Fitting a small helical binder to a response regulator receiver protein

A protein surface that mixes greasy side chains with charged ones poses an awkward chemical problem. A binder gains by hiding the hydrocarbon from water, but in doing so it risks covering polar groups without giving them new partners. The site considered here, on a response regulator receiver protein from Hymenobacter, is such a mixture, with aromatic and aliphatic residues lying among acids, glutamines and an arginine.

The target sequence was: MELLLIEDNEHKSLRIQEFLNNALKNTKVTTASSVQAGLQKIRASAPDLILLDMSLPAFTYTNNDNGFQHSSYAGKDILEYLDSFEINIPVIVITAFTTFGEQKNALTLEELDSVFVKDYPEYYIGSVWYSSLEDGWKSKLLTLINSTQRENN

The starting binder, a minibinder of 66 residues, was: MDREDRRIVRELIERVAEDELTDAEAEAAKRRMKEIAAGSDNPRFYAYLIDMFEDEYEEVRARRAR

Backbone model:
Amino acid sequence: MELLLIEDNEHKSLRIQEFLNNALKNTKVTTASSVQAGLQKIRASAPDLILLDMSLPAFTYTNNDNGFQHSSYAGKDILEYLDSFEINIPVIVITAFTTFGEQKNALTLEELDSVFVKDYPEYYIGSVWYSSLEDGWKSKLLTLINSTQRENN
Amino acid sequence: MDREDRRIVRELIERVAEDELTDAEAEAAKRRMKEIAAGSDNPRFYAYLIDMFEDEYEEVRARRAR
């Protein structure tokens, strides 16, 4: 199984990778630290599963022309790409944020889950709230990962 | 609609990747995609797609130059 982890926070990324390498057998984890880098990886070699943070830079190295600010909702662009290019890869969101988007249009994690279930039913598996202060995300993440394995004979 | 615009851009990426566009057509495609992005309520999404097109076009041009 090939997993793509799209995450720009190095500590969170390494902690997730360590868990996956210990908990899953015969699994290769690749990483990307921006939306654009994640899309390049998907295009180059479609993974079996995407682990996706919502709070990401749009591009890894930009000089201002595409230098959108770090956004708590930029990860949605991955789902939008999969839908637009009809690329059927399951996506699990793993995020430390509880609020997504701008002020009066901001979503809670519960609202984001409802929107993604409605708008991306063929791709979106579920969300896991991550905290560096506890390990509860590990069992929740593994449960969601295992749910994709039973469905994808 | 935005769905049609995304289909148009996807097709341009696929055609340039398969070396199906002349250099003149590729330059026109870049202008069209930038116009689509400017009229969109999500120009960030099209910035990714334009980047993909430019990467594919540069790869194709490099192969021709060999």

Nothing was tested at the bench, so every structure and every effect on binding described here is a model's prediction.

At the start, the binder's third helix made most of the contact. Its Phe45, Ala47, Tyr48, Leu49 and Met52 lay against a surface that included the target's Val35, Leu39, Phe59, Tyr81 and Phe85, while its Arg44 and Glu56 paired with the target's Asp77 and Arg43. From the first helix, Arg6 and Arg10 reached the target's Glu80 and Glu86. A script chose the edits, all in the binder. Each new design was built from the working design, the best up to that point, and compared with it.

When M52L was made in the starting binder, predicted binding went down. The binder's Met52, on the third helix, had rested against the target's Leu39 and Tyr81. Leucine kept both neighbors and added the target's Gln40, so no lost contact explained the decline. Possibly its branched shape fitted less comfortably than the flexible chain of methionine. The edit was dropped.

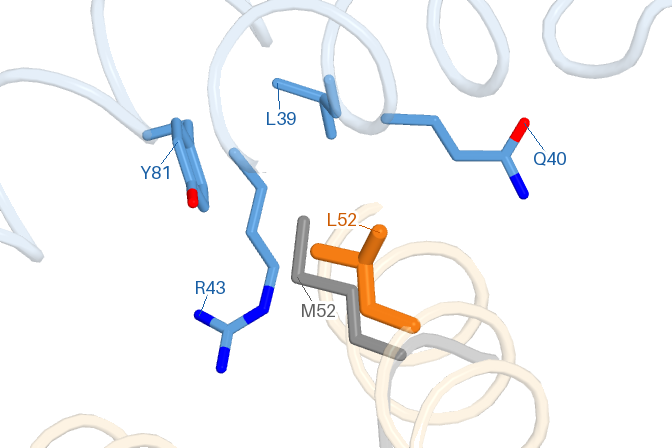
M52L, with the old side chain in gray, the new one in orange, and the target's Leu39, Gln40, Arg43 and Tyr81 in blue. Each close-up shows one of several predicted models, with close polar atoms joined by dashes; the text goes by what most predictions agree on, which may be fewer bonds.

The next change was R10T, in the first helix, and the predicted outcome for binding was a decline. The binder's Arg10 had done double duty, leaning on the target's Phe85 and forming a salt bridge with its Glu86. Threonine still touched the ring, but it is short and uncharged, and the bridge disappeared. That loss was the likely cost, and arginine stayed.

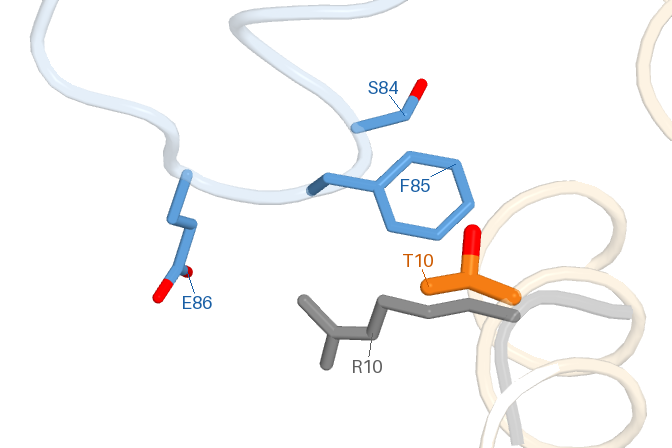
R10T beside the target's Ser84, Phe85 and Glu86.

R6K/K30L was examined as a pair, and modelled binding was enhanced by it. The binder's Arg6 had made a salt bridge to the target's Glu80 and a hydrogen bond to its Ser84. Lysine gave up the hydrogen bond, kept the bridge and settled against Glu80. Position 30, on the binder's second helix, had no lasting contact with the target as either lysine or leucine. Because the edits came together, neither could be given the credit. Both went into the working design.

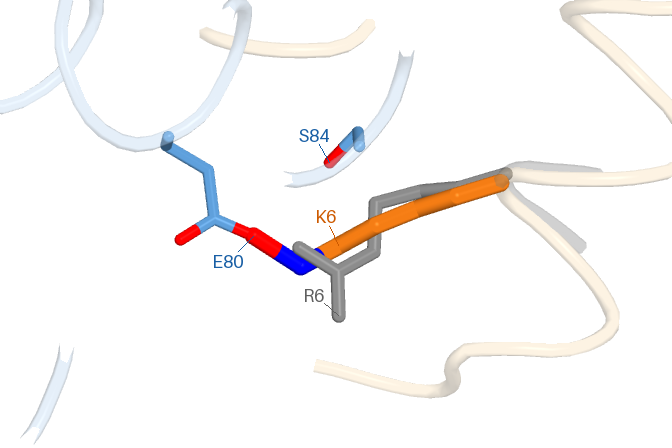
R6K with the target's Glu80 and Ser84.

With Y48L made in this binder, predicted binding went up. Tyr48, on the third helix, had touched the target's Val35, Gln36, Leu39, Ala58, Phe59 and Asp77, and had hydrogen-bonded to that aspartate. Leucine lost the bond and the contact with Ala58 but kept the other neighbors, and the binder's Phe45 now reached Asp77 too. A compact hydrophobic side chain may have let the helix seat better against this largely nonpolar patch. Leu48 was carried forward.

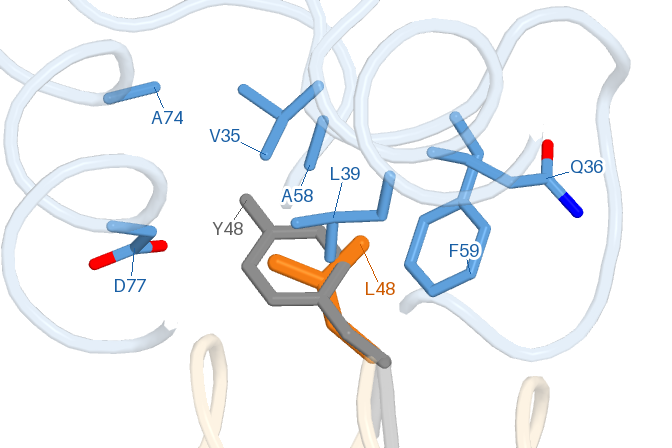
Y48L among the target's Val35, Gln36, Leu39, Ala58, Phe59, Ala74 and Asp77.

M52L was then made on the updated working design, and the computed result was a decline in binding. Here the binder's Met52 spanned the target's Leu39, Arg43 and Tyr81, whereas leucine held only Arg43 and Tyr81. Losing Leu39 could not be the whole story, since the earlier leucine design had kept it and also fallen behind. Both results suggested a preference for methionine's longer, more adaptable chain, which was retained.

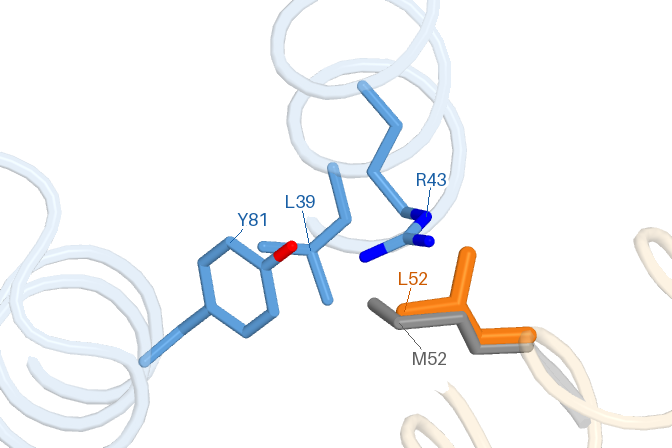
M52L near the target's Leu39, Arg43 and Tyr81.

Here R10A was examined, and predicted binding was diminished by it. In the working design, the binder's Arg10 donated a hydrogen bond to the backbone of the target's Ser84, besides meeting Phe85 and Glu86. Alanine preserved only the contact with Phe85. As with threonine, touching the ring was apparently no substitute for a charged group that could reach the polar partners, and the edit was set aside.

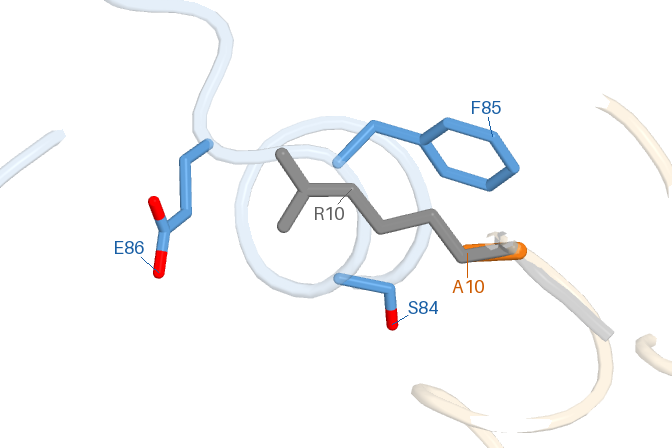
R10A alongside the target's Ser84, Phe85 and Glu86.

Making M1N raised the predicted binding. This residue sat in the loop at the very start of the binder, and neither methionine nor asparagine engaged the target consistently. The contacts therefore did not explain the gain. Asn1 joined the working design.

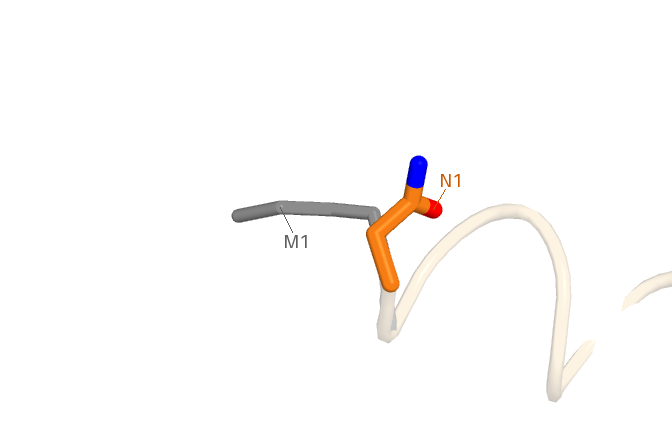
M1N, with no target residue close enough to be drawn.

Another design carried D51W, and the outcome for modelled binding was essentially no change. Asp51, on the binder's third helix, had hydrogen-bonded to the target's Gln36 and touched its Phe59. Tryptophan lost those interactions and instead laid its ring against Gln36 and Gln40. The broader surface may have roughly repaid the missing bond, but without a gain the working design kept aspartate.

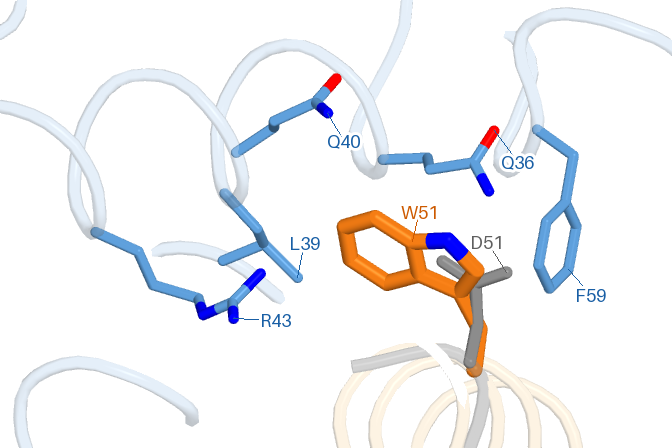
D51W with the target's Gln36, Leu39, Gln40, Arg43 and Phe59.

D51Y was examined next, and predicted binding was largely unaffected by it. Tyrosine touched the target's Gln36 and Phe59 without aspartate's hydrogen bond, while the binder's Ala47 slipped away from Phe59. This again looked like an even trade of a polar interaction for ring contact, and it was not adopted.

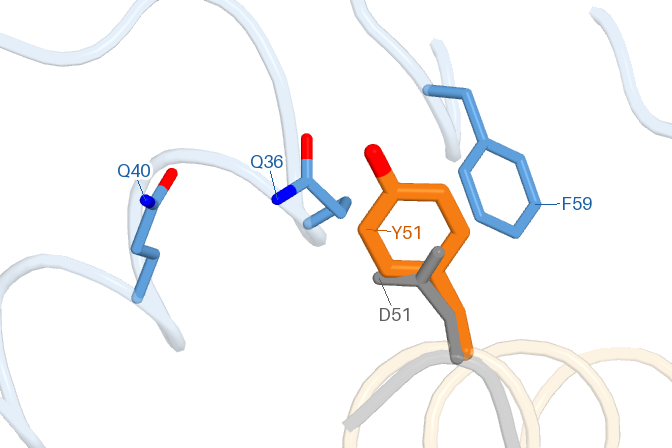
D51Y next to the target's Gln36, Gln40 and Phe59.

When A47G was made, predicted binding went down sharply. The methyl group of the binder's Ala47 had nestled against the target's Phe59 and Phe68, and glycine kept hold of neither. The losses spread: the binder's Arg44 left the target's Ala58 and Phe68, and its Arg10 lost the backbone hydrogen bond to Ser84. Glycine also tends to loosen helices, so the edit may have both removed a snug contact and unsettled the binding helix. Alanine remained.

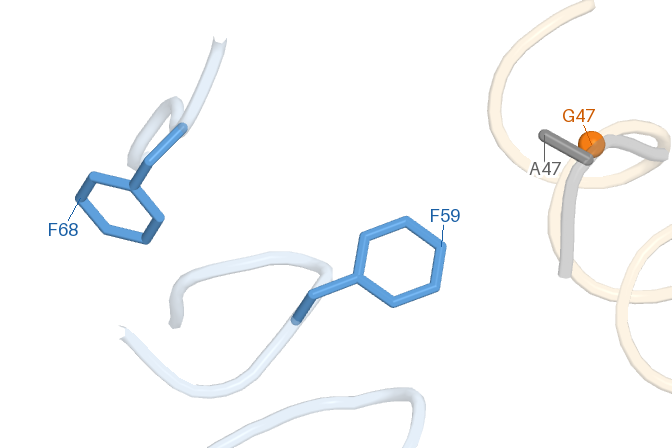
A47G facing the target's Phe59 and Phe68.

The binder then received E4R, and the computed outcome was no real change in binding. Position 4, in the first helix, made no persistent contact with the target before or after. Reversing a charge probably mattered little because it had no partner across the interface. The working design kept glutamate.

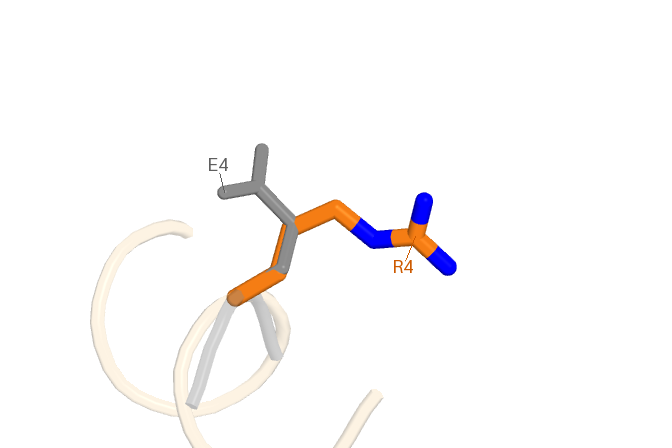
E4R, which has no target residue near enough to show.

Here the edit was D55Q, and modelled binding was about the same with it. Asp55, on the binder's third helix, had a hydrogen bond to the target's Gln40. Glutamine preserved that bond and also lay against the same residue. An amide can hydrogen-bond to either an acid or another amide, which plausibly made the swap harmless. It was not carried forward.

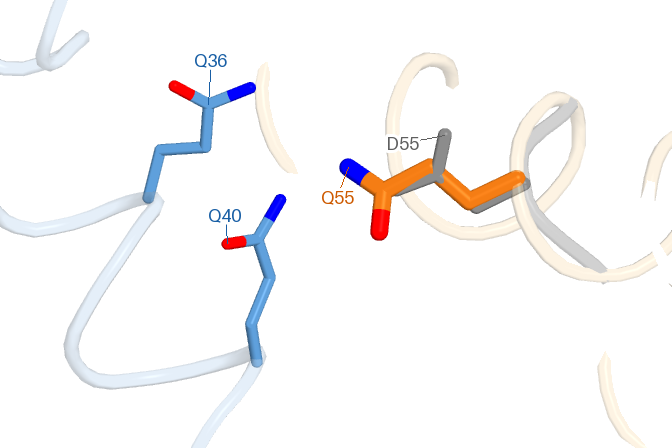
D55Q with the target's Gln36 and Gln40.

With L48K in place, predicted binding fell steeply. The binder's Leu48 had been tucked against the target's Val35, Gln36, Phe59 and Asp77. With lysine, the model could not place the binder reliably, so there were no new contacts to interpret. The nearby aspartate might seem to invite a positive charge, but this spot had accepted tyrosine and preferred leucine, and burying a charge there was probably too costly. Leucine stayed.

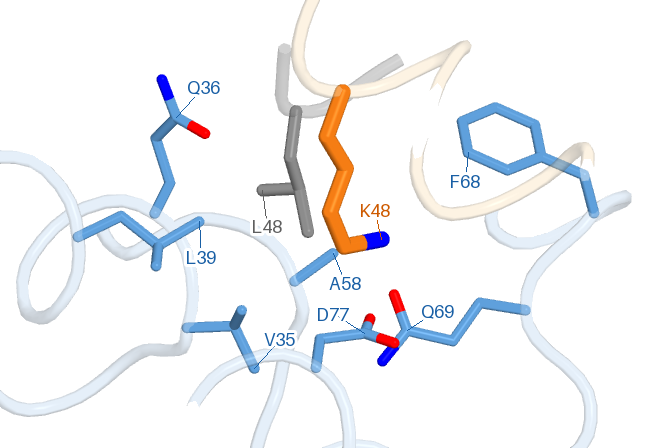
L48K with the target's Val35, Gln36, Leu39, Ala58, Phe68, Gln69 and Asp77.

A further change was R10I, and the predicted outcome was a large decline in binding. Isoleucine touched the target's Ser84 and Phe85 but could supply neither the backbone hydrogen bond nor the salt bridge to Glu86. Every replacement tried for the binder's Arg10 had lost that bridge and fared worse, which pointed to the charged tip as important. The contacts did not show why isoleucine cost more than alanine. The edit was discarded.

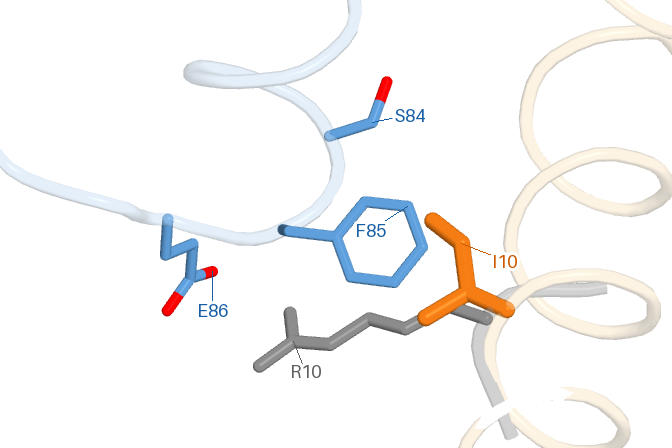
R10I near the target's Ser84, Phe85 and Glu86.

D51W/F53H was examined, and computed binding was greatly diminished by it. No trustworthy arrangement of the complex emerged. The binder's Asp51 had contacted the target's Gln36 and Phe59, while its Phe53, on the same helix, had no regular contact with the target. Since D51W alone had been tolerated, suspicion fell on F53H or on the combination. The phenylalanine may have supported the binder's own fold in a way that the more polar histidine could not. Neither edit was kept.

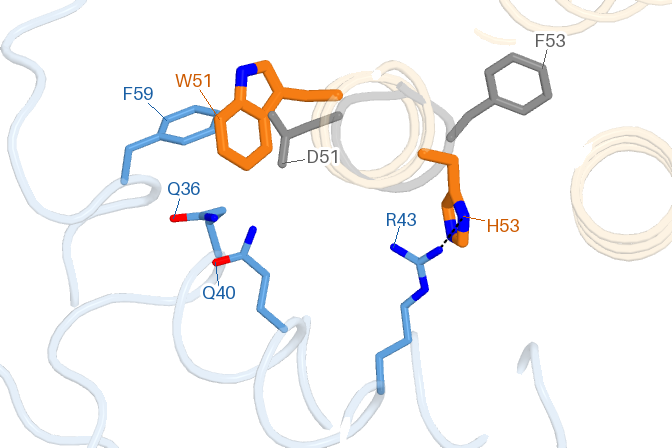
D51W/F53H with the target's Gln36, Gln40, Arg43 and Phe59.

When F45D/D51L was made, predicted binding dropped a long way, and the binder's position on the target was again uncertain. The binder's Phe45 had lain against the target's Asp77, Glu80 and Tyr81, so aspartate would have exchanged an aromatic ring for a negative charge beside acidic residues. Leucine at position 51 could not make the hydrogen bond to the target's Gln36, though other designs had managed without it. F45D was thus the likelier cause, but neither edit was tried alone. Both were dropped.

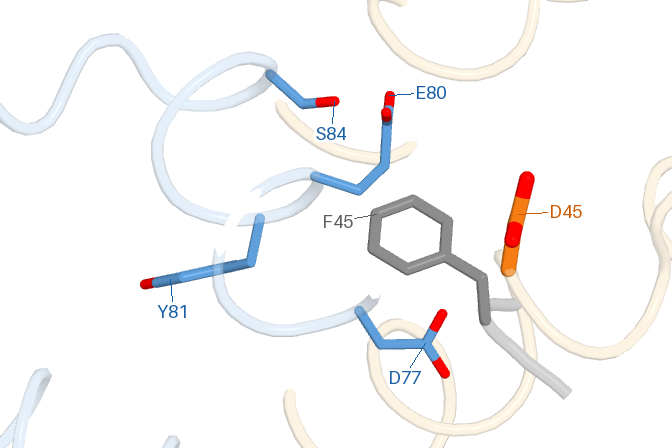
F45D, with the variant laid onto the earlier design's pose, beside the target's Asp77, Glu80, Tyr81 and Ser84.

The change Y57W followed, and the predicted outcome for binding was little or no change. Although position 57 belonged to the binder's third helix, neither ring made sustained contact with the target. A larger aromatic group seemingly had nothing to add there, and tyrosine was retained.

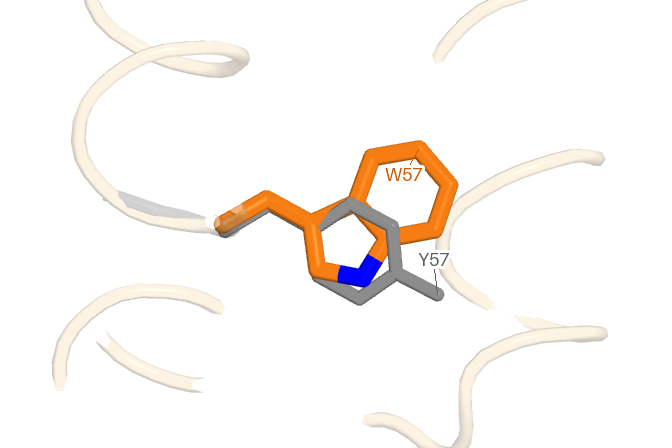
Y57W, with no target residue within drawing distance.

D51H was also examined, and modelled binding was more or less unaffected by it. Histidine touched the target's Gln36 and Phe59 but lacked the hydrogen bond made by the binder's Asp51. Together with the tryptophan and tyrosine designs, this suggested a forgiving position, where a ring could stand in for the acid without improving on it. The working design was left as it was.

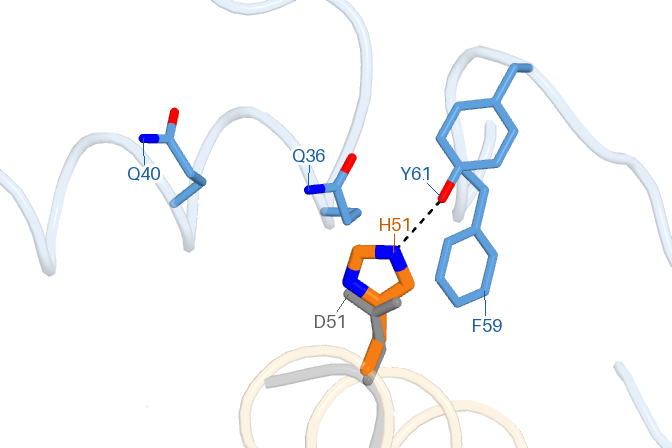
D51H with the target's Gln36, Gln40, Phe59 and Tyr61.

The best design overall carried M1N/R6K/K30L/Y48L. It was predicted to bind far better than the starting binder, and its interface was modelled with confidence.

Its sequence was: NDREDKRIVRELIERVAEDELTDAEAEAALRRMKEIAAGSDNPRFYALLIDMFEDEYEEVRARRAR

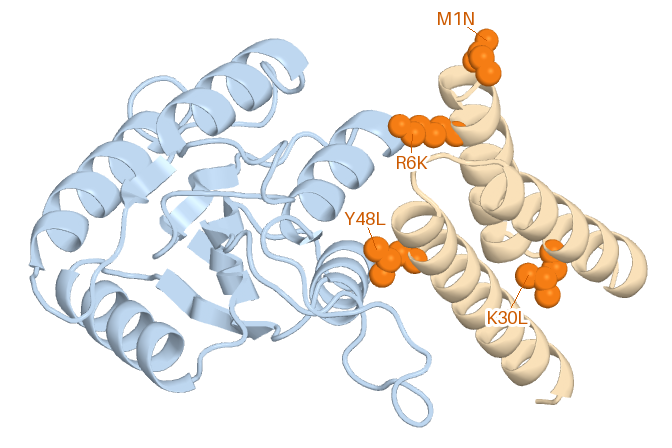
The whole final complex, with the target in pale blue, the binder in pale orange and the side chains that differ from the start as orange spheres.

For this target, the predictions favored a helix with well-fitted nonpolar side chains at the center of the interface. That meant leucine at binder position 48 against the target's Val35 and Phe59, alanine at 47 against Phe59 and Phe68, and flexible methionine at 52 against Leu39 and Tyr81. The binder's Phe45 lay on the target's Tyr81 and its Ile13 and Leu49 on Phe85, though none of these was varied alone.

Around that center, the predictions favored complementary charge, most clearly arginine at binder position 10 for the target's Glu86 and Ser84 backbone. The binder's Lys6, Arg44 and Glu56 also paired with the target's Glu80, Asp77 and Arg43, respectively, although their individual worth was not established. Binder positions 51 and 55, facing the target's Gln36 and Gln40, left room for choice. The changes to avoid, as modelled, were lysine at 48, glycine at 47, leucine at 52 and a shorter uncharged residue at 10, with an acid at 45 and histidine at 53 suspect on the evidence of paired edits.